Interviewer: What surface does the binder cover? The target is a STAS domain-containing protein from a Gammaproteobacteria bacterium, possibly just one domain of it.

Its sequence is MSGIDDADCISAMNSQLSEGAVTRAEIVRTGEARYQVSGDLVFATVPALLQKAAPLLAQSRVVTLDLAAVGHCDSAGLALLLEWVATGASVGQRISFLNIPEALVGIARLSNAESLLPTA

The starting design, a 68-residue minibinder, is SKEEKKKELEKEFEFWVERAIRTQKRLIKFYNEKGDKGMTEEVIYAFFILFILMLIEFQKELKEIEKQ

Predicted structure:
């Protein structure tokens, strides 16, 4: 346990976010096994989102990720969803997605990755 | 400066390629252990296309920085 780690993480996130031209990405718990993802899912935003999401998602064995509030997406967004699926597979979590944005559906279809994304 | 922006973009691109390779390996391992050859092949194909898309998006962003 160290009180310094939180301040250092916030400073690093702040520095990275000030460089981006895109908005931020956020994840919050909205229910017992429900989480809402919001903002843009692009190269600049996803690393911080992964760090924030890890302790939140570890709280549940069944995880439903609601993407209705997601805005702009690129291939990093698809990589993020697949990373969450892979992490869940490693630890025995069941990951499901709600309201996958049309932009990500398009990228998944182009990549033939739709079958890799569990939907609720 | 343009040079600093390009270096940051390169770092972001390298980060995502490295992470996507790890994700691919984990999914391949998962489906191989389940004996699901069909899903294993889908993972391999999907990530090859994903890497191509990442490269295209990276090159597009580099060109946008040069326009500034």
């Amino acid at each position: 346990m160290s009180g310094i780690d939180d301040a250092d993480c916030i400073s690093a996130m702040n520095s990275q976010l000030s460089e981006g031209a895109v908005t931020r990405a956020e994840i919050v718990r909205t229910g017992e096994a429900r989480y809402q993802v919001s903002g843009d899912l692009v190269f600049a935003t996803v690393p911080a989102l992964l760090q924030k999401a890890a302790p939140l998602l570890a709280q549940s064995r069944v995880v439903t990720l609601d993407l209705a509030a997601v805005g702009h997406c690129d291939s990093a967004g698809l990589a993020l969803l697949l990373e969450w699926v892979a992490t869940g597979a490693s630890v025995g979590q069941r990951i499901s997605f709600l309201n996958i944005p049309e932009a990500l559906v398009g990228i998944a279809r182009l990549s033939n990755a739709e079958s890799l994304l569990p939907t609720a | 400066s343009k040079e600093e922006k390009k270096k940051e973009l390169e770092k972001e691109f390298e980060f995502w390629v490295e992470r996507a390779i790890r994700t691919q390996k984990r999914l391949i391992k998962f489906y191989n252990e389940k004996g699901d050859k069909g899903m294993t092949e889908e993972v391999i194909y999907a990530f090859f296309i994903l890497f191509i898309l990442m490269l295209i998006e990276f090159q597009k962003e580099l060109k946008e920085i040069e326009k500034q």

Designer: It covers a mostly helical, largely hydrophobic patch. The binder's first helix runs from the target's F43 and P47 past E83 to A89. Its second helix lies along the target's D74 to L82 and L110 to L116. All structures and binding outcomes here are computed, not measured.

Interviewer: With the start as our working design, are E8D, L27W and L50I together good or bad for binding?

Designer: Bad, by a large predicted margin. Position 8 has no steady contact either way. Binder L27 rests against target A86, while tryptophan also reaches L82, V85 and L116 and hydrogen-bonds to the L82 backbone. In the second helix, binder L50 touches target S75, L78 and A79, but isoleucine keeps only L78. That poorer fit may matter, though the edits cannot be separated.

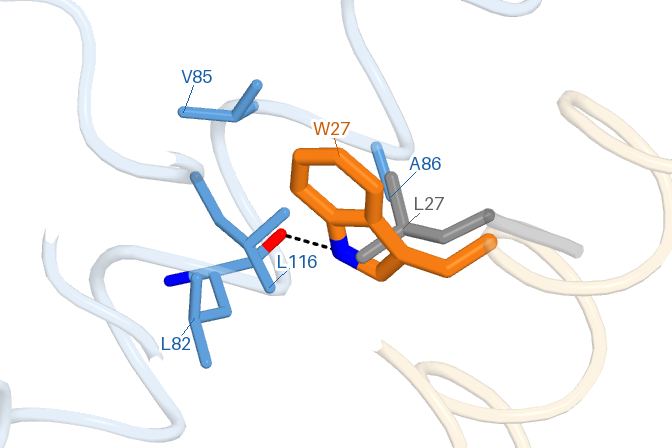
L27W beside target L82, V85, A86 and L116, with the old side chain gray, the new one orange and target residues blue. Here and below, any dashes link polar atoms that lie close in one sampled model; a bond that most other predictions lack is treated as absent in the text.

Interviewer: How does a variant with R26L, L50A and L53M bind compared with the working design?

Designer: Far more weakly, in the prediction, and it has no reliable placement. Leucine cannot reproduce binder R26's salt bridge to target E83 or its hydrogen bond to T87. Alanine shrinks binder L50, and methionine replaces the leucine against target L110. Any of these could contribute.

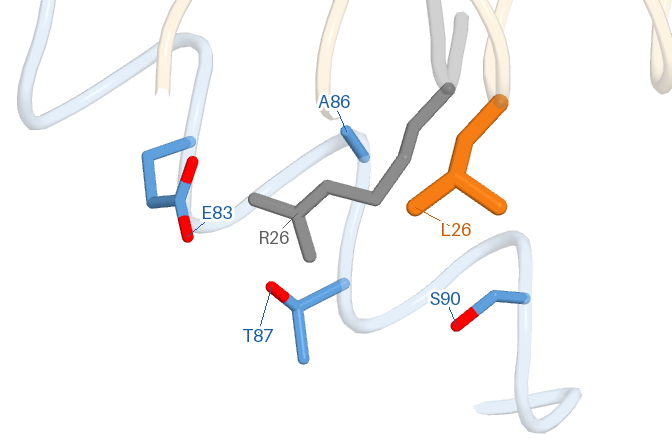
R26L with target E83, A86, T87 and S90.

Interviewer: Does R19M retain, exceed or fall short of the working design's binding?

Designer: It is predicted to far exceed it, and becomes the working design. The arginine, in the first helix, touches target L50 and forms a salt bridge with E83. Methionine gives up the bridge and keeps the L50 contact. I infer that an uncharged, greasy chain suits this spot better, especially since binder R26 already pairs with E83.

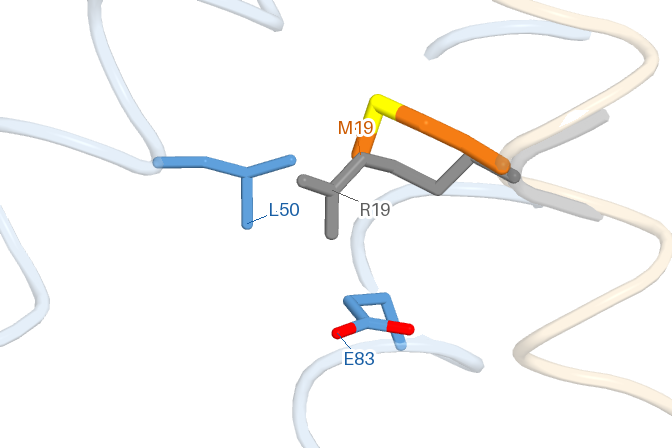
R19M with target L50 and E83.

Interviewer: Is E12Q good or bad?

Designer: Neither, as modelled, so it isn't kept. Both glutamate and glutamine only graze target A44, which suggests the charge matters little here. Elsewhere, binder E61 is no longer close to the similarly charged target D74, with no evident benefit.

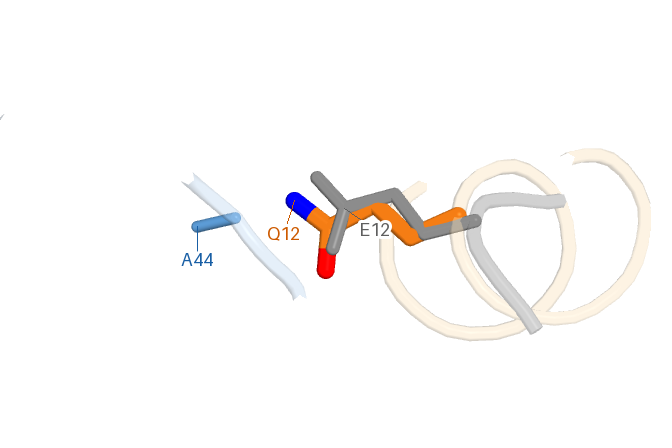
E12Q beside target A44.

Interviewer: Describe the binding with F13Y, L27I and Y31S.

Designer: It is expected to be much weaker, and the complex is too uncertain to read new contacts. In the working design, binder L27 lies against target V85 and A86, while F13 and Y31 just brush target F43 and L116. Isoleucine branches nearer the backbone and serine removes a ring, but the cause stays unresolved.

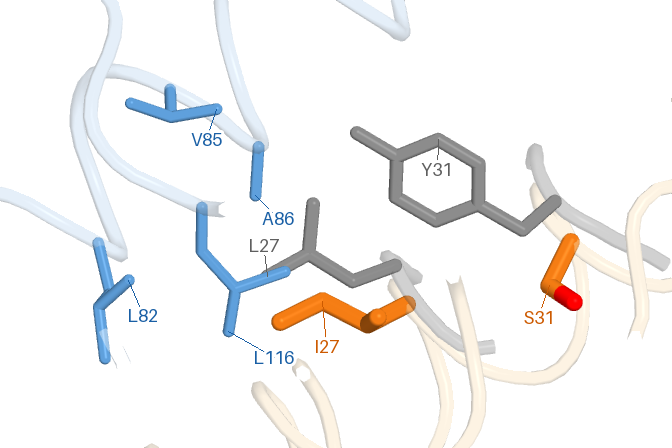
L27I and Y31S, laid onto the earlier design's pose, with target L82, V85, A86 and L116.

Interviewer: Does A46S match, beat or trail the working design?

Designer: It matches it in predicted binding and isn't adopted. This second-helix alanine sits against target A113. Serine keeps that contact and adds hydrogen bonds to the backbone of target S111 and N112. Those may only repay the cost of taking a hydroxyl out of water.

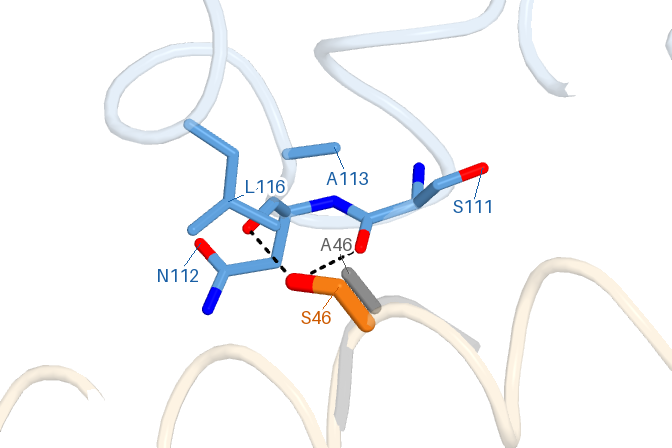
A46S with target S111, N112, A113 and L116.

Interviewer: Good or bad: R26K, F30I and L50R?

Designer: Very bad for predicted binding, and the binder shifts. Lysine preserves the arginine's links to target E83, A86 and T87. Isoleucine keeps F30's contact with target A89 and adds A86. Arginine at binder position 50 trades contacts with target S75, L78 and A79 for a hydrogen bond to S111. A charge in that hydrophobic site is my main suspect, though it isn't isolated.

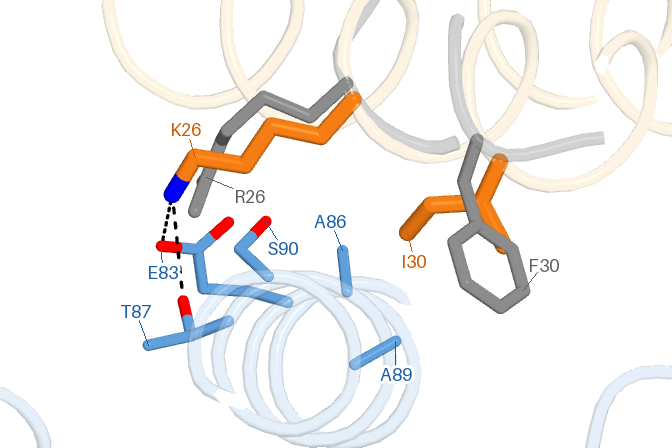
R26K and F30I with target E83, A86, T87 and A89.

Interviewer: How do L27I, A46V and F58V compare?

Designer: That variant is modelled to bind far more weakly. Isoleucine at 27 keeps target A86 but loses V85. Valine at 46 adds target L116 to alanine's A113 contact, and position 58 has no steady contact before or after. The contacts hardly explain so large a drop, although all three new residues are beta-branched and suit helices less well.

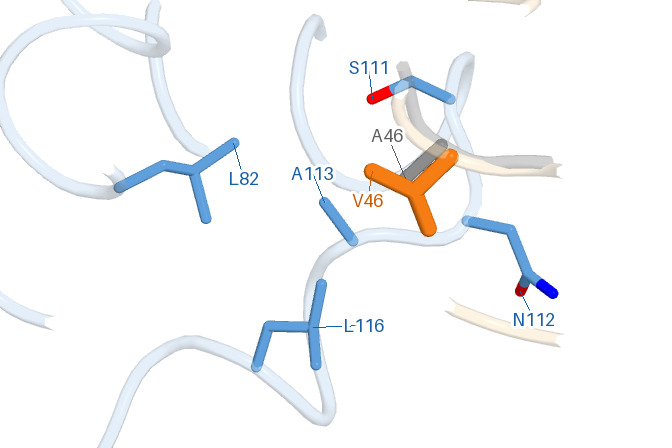
A46V with target L82, S111, N112, A113 and L116.

Interviewer: Does the variant with W16R, F30E and F58Q retain, exceed or fall short?

Designer: It falls far short in the prediction, with no dependable binding arrangement. Binder W16 had covered target F43, V46, P47, A76 and A79 and hydrogen-bonded to the F43 backbone, while F30 met A89. Putting charges against these nonpolar surfaces may be costly. F58 had no steady contact to lose.

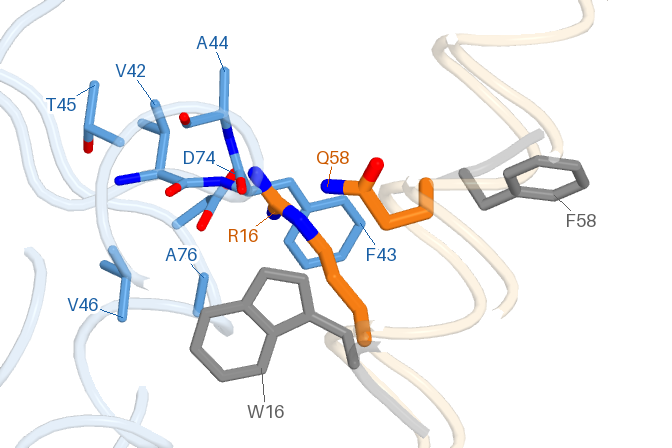
W16R and F58Q, laid onto the earlier design's pose, with target F43, V46, D74 and A76.

Interviewer: Is T23M good or bad?

Designer: Bad, with a large predicted loss. The threonine, midway along the first helix, touches target L82 and E83 and hydrogen-bonds to E83. Methionine loses E83 and lies against A79 and L82. Its neighbours suffer too: binder M19 loses target L50, R26 its bond to T87, and L27 its contact with V85. Binder R22 gains a salt bridge to E83, but the longer chain seems to crowd the interface.

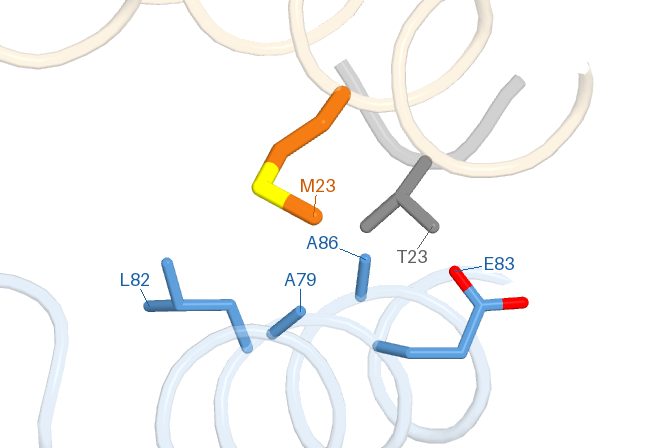
T23M with target A79, L82, E83 and A86.

Interviewer: Describe the binding with R26Y, E42N and E57R.

Designer: Much weaker, as computed. Tyrosine at 26 gives up target E83 and T87, lying against A86, A89 and S90. Asparagine at 42 keeps the hydrogen bond to target S115 and adds N112. Arginine at 57 turns a like-charge pairing with target D74 into a salt bridge, but loses the glutamate's hydrogen bonds to S75. The new bridge does not rescue this combination.

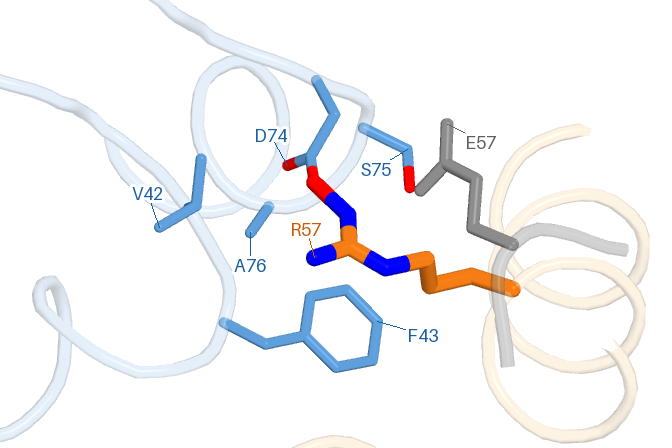
E57R with target F43, D74, S75 and A76.

Interviewer: Do L27V, L50Y and M54L keep, raise or lower binding?

Designer: They lower predicted binding sharply, leaving the binder's position uncertain. Valine shortens the side chain facing target V85 and A86, and leucine replaces the methionine against target F43. Tyrosine may be too bulky where binder L50 fits against target S75, L78 and A79, but that is only an inference.

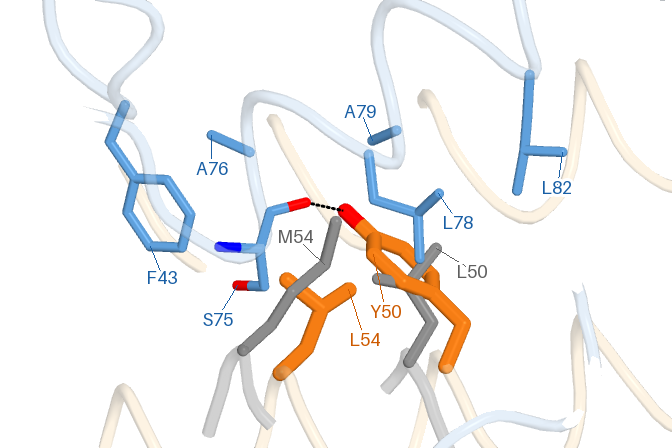
L50Y and M54L with target F43, S75, L78 and A79.

Interviewer: Good or bad: F15W, V43I and M54K?

Designer: Bad, and heavily so in the prediction. Tryptophan keeps F15's contact with target P47 and adds target L50. Isoleucine still meets target L116, and lysine still meets target F43, though it brings a charge to that ring. Meanwhile binder W16 loses target V46, P47 and its bond to the F43 backbone, so the larger neighbour may be displacing it.

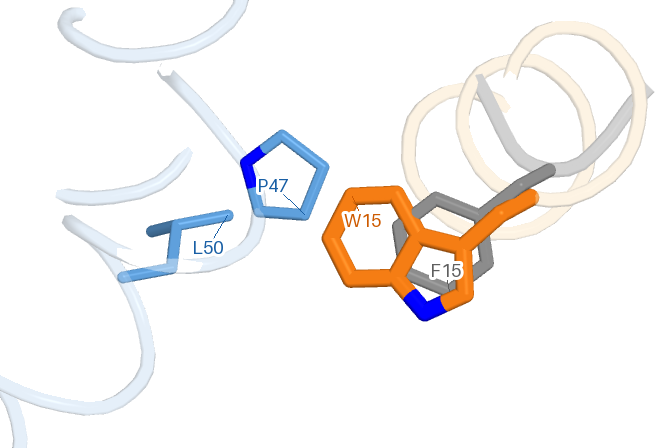
F15W with target P47 and L50.

Interviewer: How does a variant with R26Y, A46S and L53F bind?

Designer: Far more weakly, by prediction, with no trustworthy placement. A46S was harmless alone, so suspicion falls on the others. Tyrosine removes the charge that pairs with target E83, and phenylalanine puts a bulkier ring where binder L53 meets target L110.

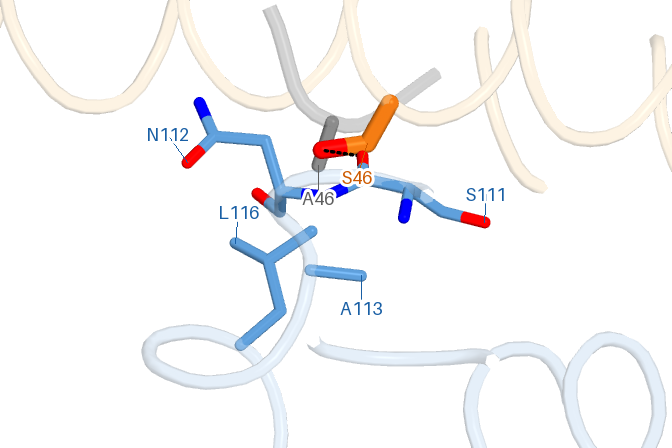
A46S with target S111, N112, A113 and L116.

Interviewer: Does R26Y alone retain, exceed or fall short?

Designer: It is predicted to fall far short. Tyrosine touches target A86 and S90 and hydrogen-bonds to the S90 backbone, but the E83 salt bridge and T87 hydrogen bond are gone. Binder L27 and M54 also lose target V85 and F43. This suggests position 26 needs a flexible, positive side chain, and the edit could account for both earlier losses that included it.

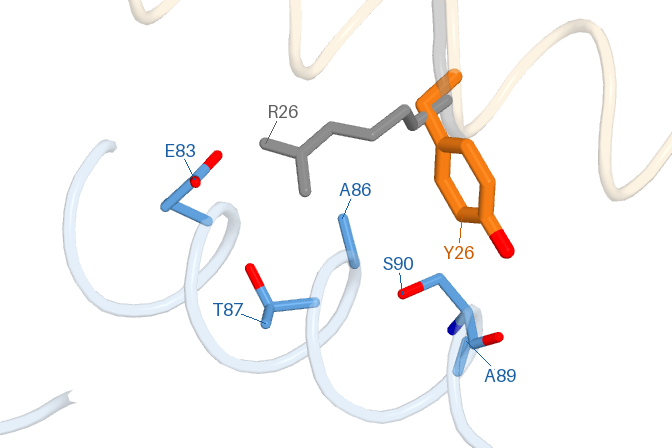
R26Y with target E83, A86, T87 and S90.

Interviewer: Are A46S, M54L and E57D good or bad together?

Designer: Good. Predicted binding improves, and all three enter the working design. Serine again bonds to the backbone of target S111 and N112. Leucine keeps target F43 and adds S75, while the shorter aspartate preserves the hydrogen bonds to S75 despite staying near D74.

The binder's backbone at 53 and 54 now hydrogen-bonds to target S75, and binder F13 and F58 settle against target F43, although binder L50 loses S75. The second helix may sit more snugly. Since A46S was neutral alone, the other two probably contribute, but neither is isolated.

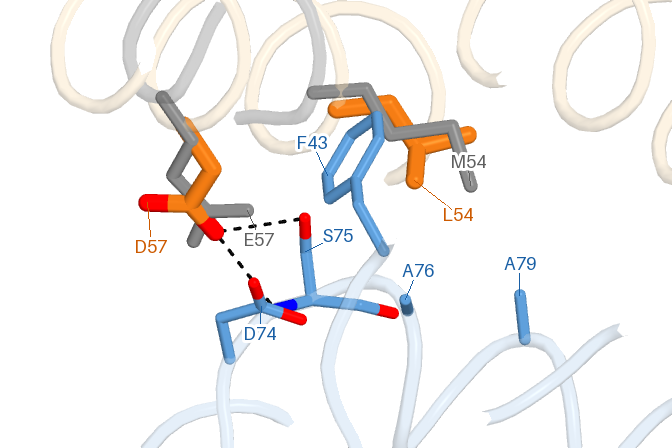
E57D and M54L with target F43, D74, S75 and A76.

Interviewer: How does T23A compare?

Designer: It is modelled to bind about as well, and isn't kept. Alanine loses threonine's hydrogen bond to target E83 and only skims L82, E83 and A86. That bond therefore looks dispensable, which supports crowding as the problem with methionine.

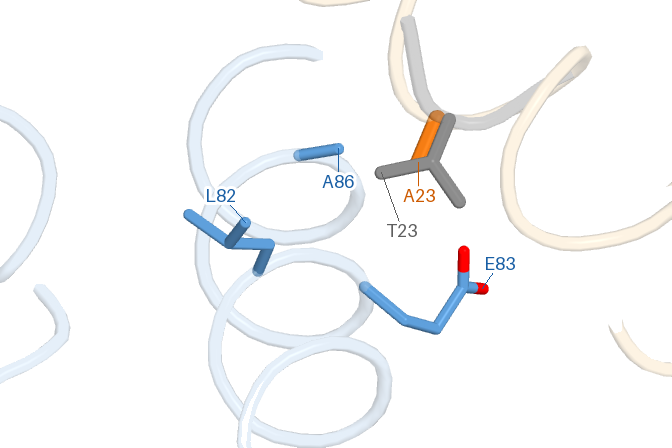
T23A with target L82, E83 and A86.

Interviewer: Do E12Q, W16A and R26K match, beat or trail the working design?

Designer: They beat it in predicted binding and are carried forward. Glutamine at 12 adds target F43 to its A44 contact, and lysine at 26 keeps E83, A86 and T87. Alanine at 16 gives up tryptophan's hydrogen bond and broad coverage, retaining only target F43. However, binder F15 and M19 now reach target V46, and M19 also reaches L80. Removing the ring may let its neighbours close in, though no single edit can take the credit.

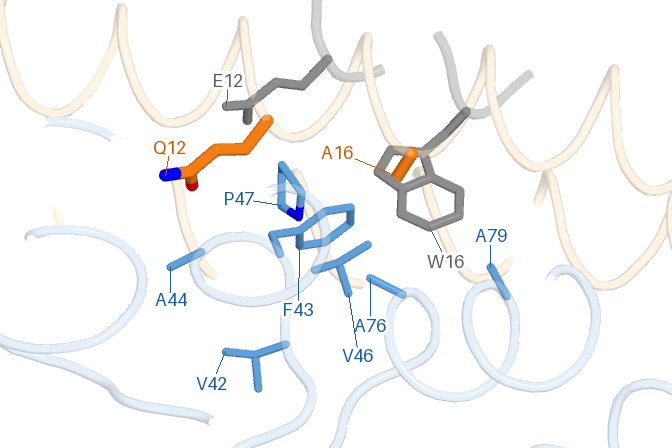
W16A and E12Q with target F43, A44, V46 and P47.

Interviewer: Good or bad: F15M, L27A and S46N?

Designer: Bad, with a steep predicted drop. Methionine at 15 keeps target P47 but loses V46 and L50, and alanine at 27 loses A86. Asparagine at 46 keeps serine's contacts and adds target L116, while binder V43 loses L116 and binder E42 swaps its hydrogen bond from target S115 to N112. Thinner hydrophobic coverage is a plausible cause.

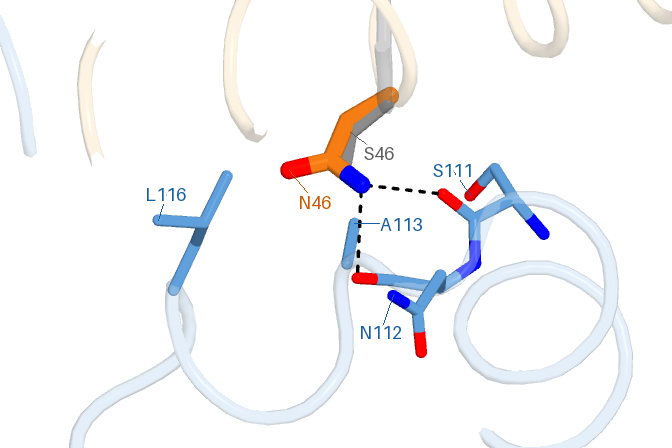
S46N with target S111, N112, A113 and L116.

Interviewer: Which design is best overall?

Designer: The one carrying E12Q, W16A, R19M, R26K, A46S, M54L and E57D. It is predicted to bind far better than the start, with a confidently modelled interface.

Its sequence is SKEEKKKELEKQFEFAVEMAIRTQKKLIKFYNEKGDKGMTEEVIYSFFILFILLLIDFQKELKEIEKQ

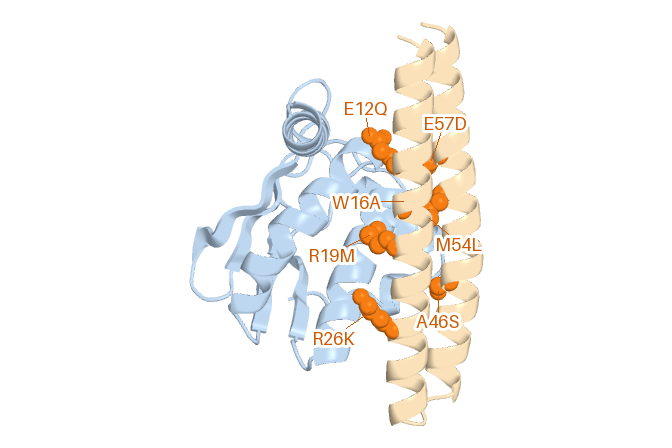
The whole final complex, with the target pale blue, the binder pale orange and side chains that differ from the start as orange spheres.

Interviewer: What does this target want from a binder?

Designer: On the first helix, the predictions favor hydrophobic side chains at 15 and 19 over target V46, P47 and L50, with methionine at 19 the clearest single gain. Position 16 can be as small as alanine. They favor a small residue at 23, and lysine or arginine at 26 to reach target E83 and T87.

On the second helix, they favor alanine or serine at 46 beside target S111 to A113, leucine at 54 against target F43, and an acid at 57 that hydrogen-bonds to S75. Leucines at 27, 50 and 53 seem worth keeping, though they were only changed alongside other edits.

They disfavor methionine at 23, tyrosine at 26 and, less certainly, charges against the hydrophobic patch. An extra salt bridge or hydrogen bond is no guarantee of better predicted binding, so judge each side chain by how its neighbours fit as well.